Student: What chemical problem does this site on the Cupriavidus acyloxyacyl hydrolase pose?

Tutor: A binder has to cover a stretch of β-strands rich in aromatic and aliphatic side chains, with an acidic glutamate among them. That means burying greasy surface while accommodating a charge. All the structures and outcomes we discuss come from prediction, and none from measurement.

Student: The target sequence is: MQLGYGFDDSHHVQKAEVAMLWDSGFAWGNPQGWQVDLQWEVNVAHWRSTSDNNPNNLWEFGASPVVRVAWWRHTWVPFVELSVGPRLLTGTRTSDDHVISSAFQFSEYAGIGLTVGKNRNFTAGYRFQHLSNAGIKEPNPGTTFHVIYLRYHF

The starting design, a 93-residue minibinder, is: EREREREREIAAKLLIYWVLLRLLDFFVLKKIKKLFEEAGGDGAEEEYARLKARIFYEFRDKFVDILFPDATPEEREEIYRTMDKMIRAYLAQ

How do they meet?

Tutor: Through the binder's first helix, which runs from the target's Phe26 and Trp28, past its Val67 and Leu82, to its Glu108 and Phe128. Each round mutates the current lead and is compared with it.

Student: What happens with L20K and R22H together?

Tutor: Computed binding goes down, so the starting design stays. The binder's Leu20 only grazes the target's Leu82, while its Arg22 rests on the target's Val84 and forms a salt bridge with Glu108. The variant has no reliable pose, and this round cannot separate the two mutations.

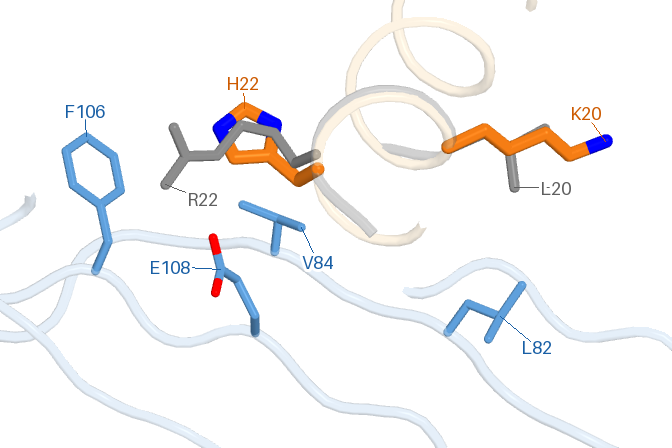
L20K and R22H, overlaid on the earlier pose near the target's Leu82, Val84 and Glu108, with old side chains gray, new ones orange and target residues blue. The close-ups each come from a single predicted structure, whose polar contacts are dashed; the text goes by what most predictions agree on, which may be fewer bonds.

Student: What about F27V?

Tutor: It lowers computed binding and is dropped. The binder's Phe27 lies against the target's Tyr109, Ala110 and Phe128, and with valine the model cannot place the binder confidently. Valine is probably too short to cover that patch.

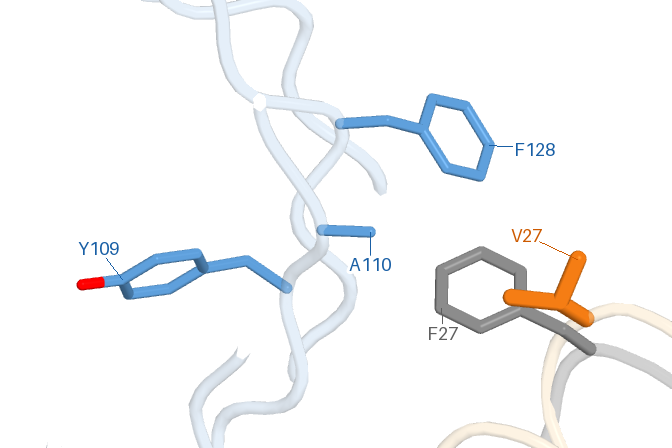
F27V beside the target's Tyr109, Ala110 and Phe128.

Student: And I16V?

Tutor: Computed binding goes up, and this becomes the current lead. Valine keeps isoleucine's contacts with the target's Trp28 and Val67. Elsewhere, the binder's Trp18 now meets the target's Val84, and its Leu23 meets Ser83. Losing a methyl group may let the helix settle more snugly.

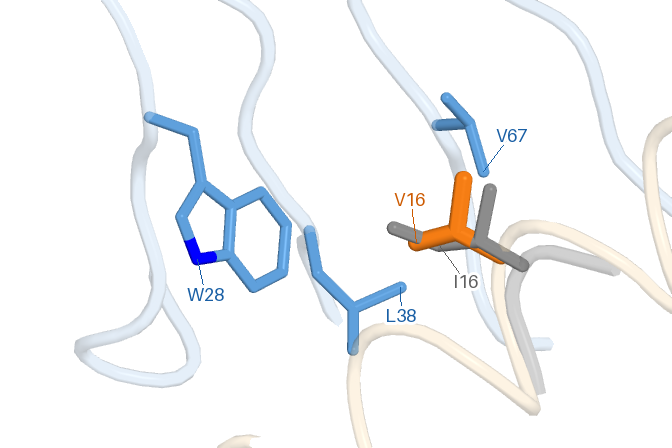
I16V with the target's Trp28, Leu38 and Val67.

Student: What does A12S do?

Tutor: Computed binding goes down sharply, so alanine stays. The binder's Ala12 nestles against the target's Phe26 and Trp28, whereas the serine variant finds no dependable pose. A hydroxyl pressed against those rings would likely give up water without gaining a good hydrogen bond.

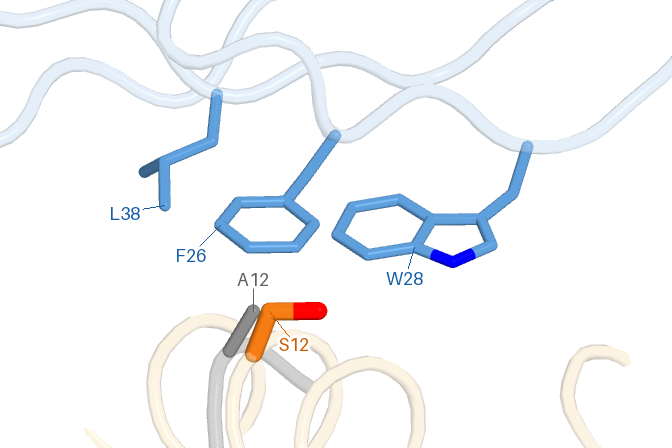
A12S near the target's Phe26, Trp28 and Leu38.

Student: How does V19S fare?

Tutor: The drop in computed binding is large, and valine is kept. The binder's Val19 touches the target's Val67 and Ser83 in the middle of the site. With serine the pose is uncertain, plausibly because a small polar group leaves greasy surface poorly covered.

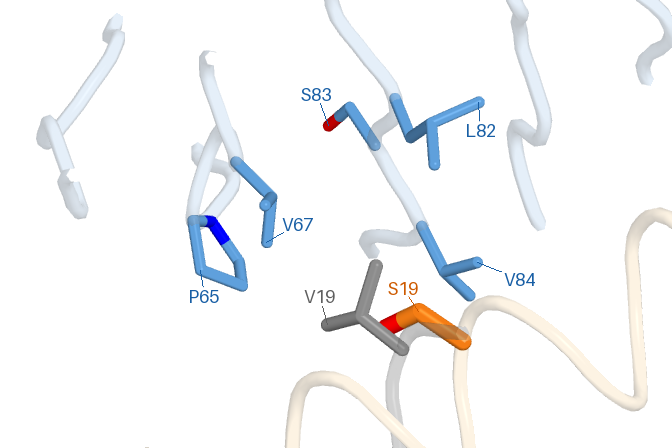
V19S among the target's Pro65, Val67, Leu82, Ser83 and Val84.

Student: What comes of L15V?

Tutor: Computed binding holds about level, and the current lead stands. The binder's Leu15 contacts the target's Trp40 and Pro65, while valine contacts Leu38 and Pro65. One hydrophobic neighbor seems to substitute for another.

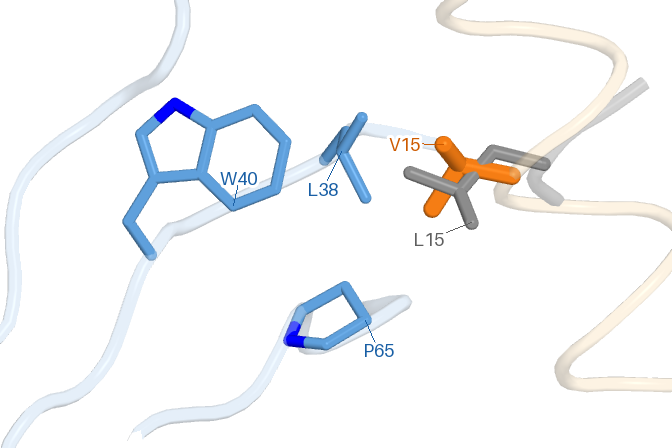
L15V with the target's Leu38, Trp40 and Pro65.

Student: And R8H?

Tutor: It makes little difference to computed binding and is not adopted. The binder's Arg8 just brushes the target's Phe26. Histidine sits against that ring more fully, but this edge of the interface appears to contribute little.

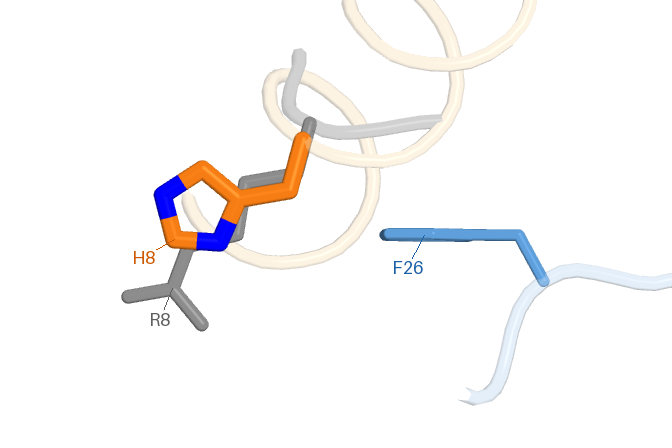
R8H next to the target's Phe26.

Student: What is the result of L23S?

Tutor: Computed binding goes up, and serine is carried forward. The binder's Leu23 touches the target's Leu82, Ser83, Val84 and Glu108, while serine keeps only Leu82. Lost contacts don't explain a gain by themselves. Perhaps leucine crowds this spot, or shields the glutamate from water.

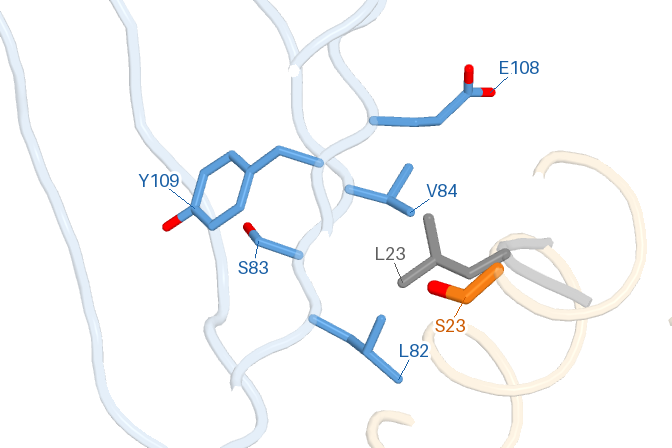
L23S near the target's Leu82, Ser83, Val84 and Glu108.

Student: What about W18F with L67M?

Tutor: Together they raise computed binding, and both enter the current lead. The binder's Phe18 rests on the target's Val84 as tryptophan does. On the binder's second helix, Leu67 has no lasting target contact, but flexible Met67 reaches the target's Trp28. That is a plausible source of the gain, though neither mutation appears alone.

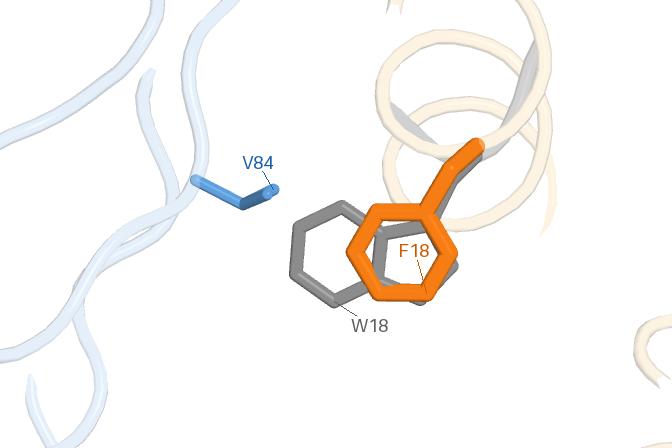
W18F beside the target's Val84.

Student: And F18W with M67F?

Tutor: Computed binding stays much the same, so the binder keeps Phe18 and Met67. Either ring at binder position 18 meets the target's Val84, and Phe67 retains the contact with the target's Trp28 while adding Val36. Since the previous gain survives tryptophan's return, reaching Trp28 may be what matters.

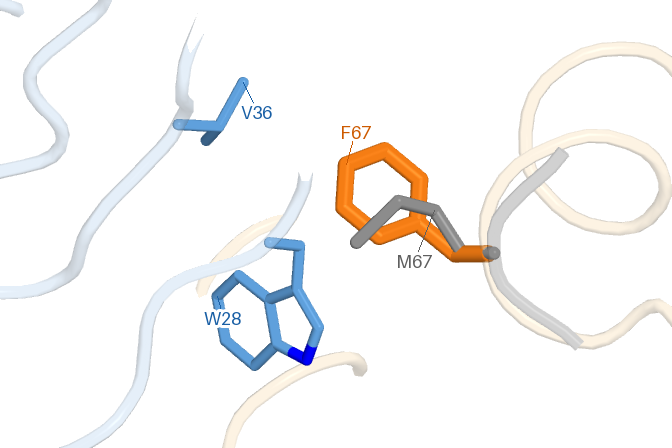
M67F with the target's Trp28 and Val36.

Student: How does L15K turn out?

Tutor: Computed binding goes down steeply, and lysine is rejected. In the current lead, the binder's Leu15 covers the target's Leu38, Trp40 and Pro65, but lysine merely skims Trp40. That packing is lost, presumably because the patch offers nothing to balance a charge.

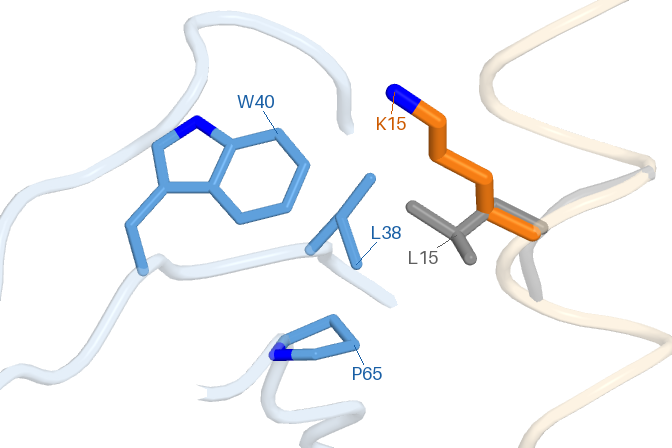
L15K facing the target's Leu38, Trp40 and Pro65.

Student: And L15I?

Tutor: There is no real change in computed binding, so leucine remains. Like valine, isoleucine touches the target's Leu38 and Pro65 but misses Trp40, and the binder's Arg8 picks up the target's Phe26. Branched aliphatic side chains look interchangeable here.

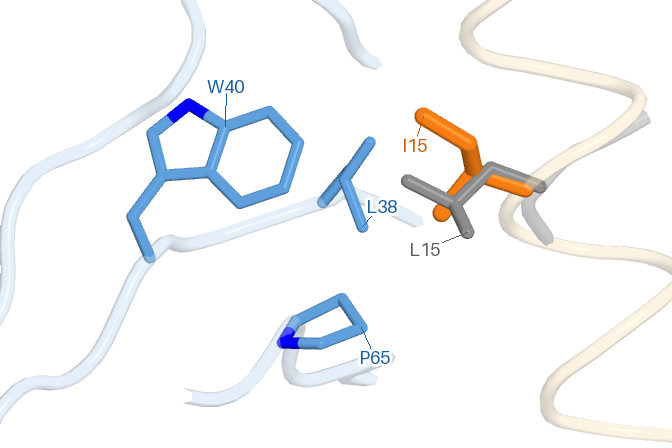
L15I with the target's Leu38, Trp40 and Pro65.

Student: What does R22H do by itself?

Tutor: Computed binding goes up, giving a new current lead. Histidine stays against the target's Val84 and replaces the salt bridge to Glu108 with a hydrogen bond, while the binder's Phe18 loses Val84. A compact polar ring may be easier to bury than arginine. This casts suspicion on L20K in the first round, although the surrounding binder sequence has changed since then.

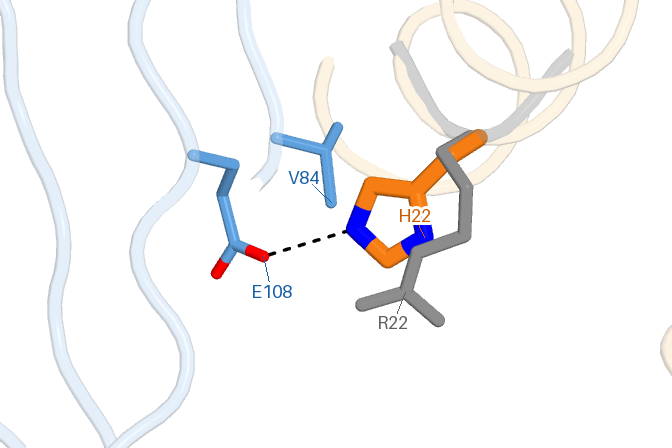
R22H beside the target's Val84 and Glu108.

Student: What about K62E?

Tutor: Computed binding is essentially unchanged, and the mutation is left out. Neither lysine nor glutamate at this spot on the binder's second helix makes steady contact with the target, which likely explains why reversing the charge matters so little.

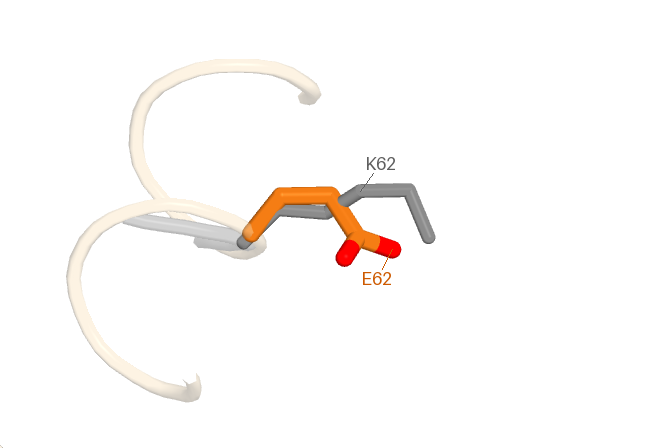
K62E, with no target residue close enough to draw.

Student: And E46R with D84N?

Tutor: The pair leaves computed binding about where it is, and neither is kept. These positions, on the binder's second and third helices, make no sustained target contact before or after.

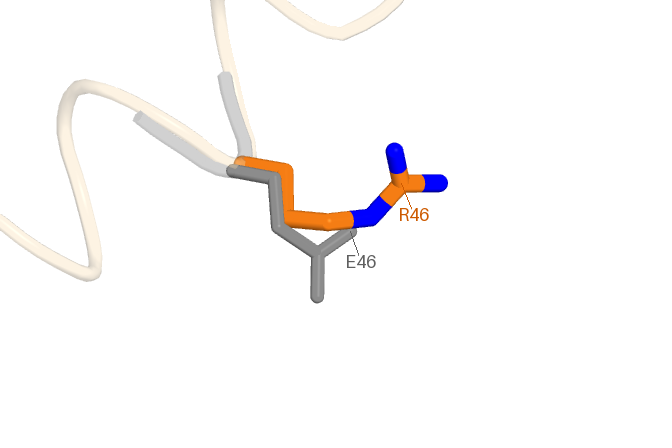
E46R, with no target residue near enough to show.

Student: What happens with L15F?

Tutor: Computed binding goes down, so leucine stays. Phenylalanine touches the same target residues, Leu38, Trp40 and Pro65, but contacts shift elsewhere. The binder's Leu20 gains the target's Val67, while its Glu9 loses packing against Phe26 and its Val19 loses Leu82 and Ser83. The bulkier ring seems to nudge the helix out of position.

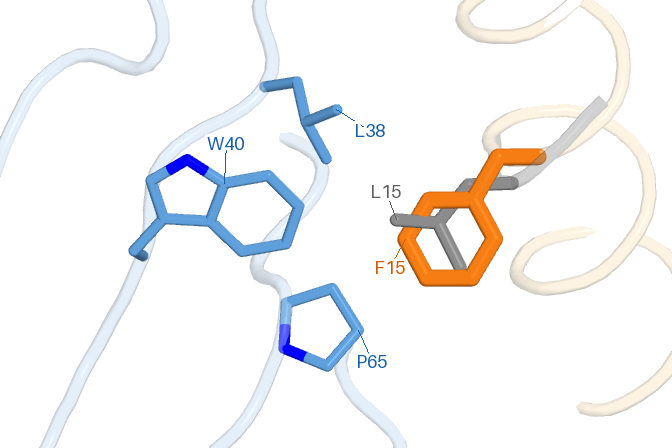
L15F against the target's Leu38, Trp40 and Pro65.

Student: And L15F combined with S23W?

Tutor: Here computed binding goes down a long way, and both are discarded. The binder's Phe15 again keeps leucine's partners, and its Trp23 adds the target's Ala110 to serine's contact with Leu82. The binder's Glu9 and Leu20 gain packing on the target's Trp28 and Leu82, respectively. The loss exceeds that of L15F alone, suggesting that bulk at binder position 23 is costly, which fits serine outdoing leucine there.

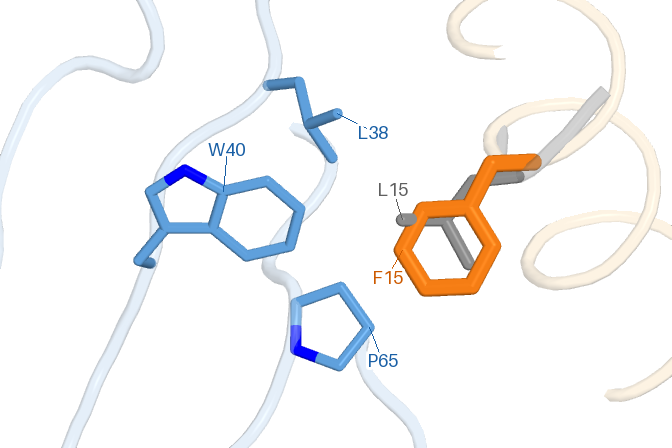
L15F, from the variant with S23W, near the target's Leu38, Trp40 and Pro65.

Student: What about E9I?

Tutor: Computed binding hardly moves, and glutamate stays. The binder's Glu9 leans on the target's Phe26 and hydrogen-bonds to Trp28, while isoleucine keeps only the Phe26 contact. The hydrogen bond may be dispensable, or offset by the greasier side chain.

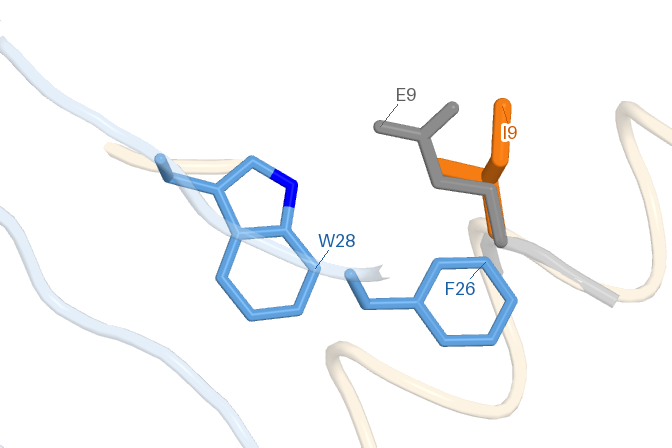
E9I with the target's Phe26 and Trp28.

Student: Which design comes out best overall?

Tutor: The one carrying I16V, W18F, R22H, L23S and L67M. Its computed binding is far above the starting design's, and its interface is predicted with confidence.

Its sequence is: EREREREREIAAKLLVYFVLLHSLDFFVLKKIKKLFEEAGGDGAEEEYARLKARIFYEFRDKFVDIMFPDATPEEREEIYRTMDKMIRAYLAQ

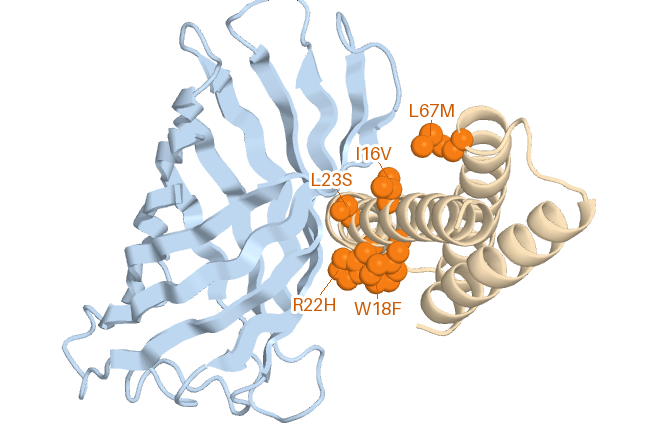
The final complex, with the target pale blue, the binder pale orange and side chains that differ from the start as orange spheres.

Student: So what does this target want from a binder?

Tutor: The predictions favor a helix with a closely fitted, mostly hydrophobic face. At one end, they favor the binder's small Ala12 against the target's Phe26 and Trp28, and Val16 against Trp28, Leu38 and Val67. The binder's Lys13 also flanks Trp28, as does methionine or phenylalanine at binder position 67. Binder position 15 suits leucine, isoleucine or valine over the target's Leu38 and Pro65, and the binder's Val19 covers the center around the target's Val67 and Leu82.

Further along, they favor the binder's His22 as a hydrogen-bond partner for the target's Glu108, with a small residue such as serine at binder position 23. The binder's Phe27 supplies a broad ring for the target's Tyr109, Ala110 and Phe128. Its Phe26 lies against the target's Glu108 and His130, though no round varies it.

The predictions disfavor serine at binder positions 12 and 19, lysine or phenylalanine at 15, bulk at 23 and a shortened side chain at 27. The mutations tried at the rim or away from the target change computed binding little. Throughout, fit appears to matter more than extra contact.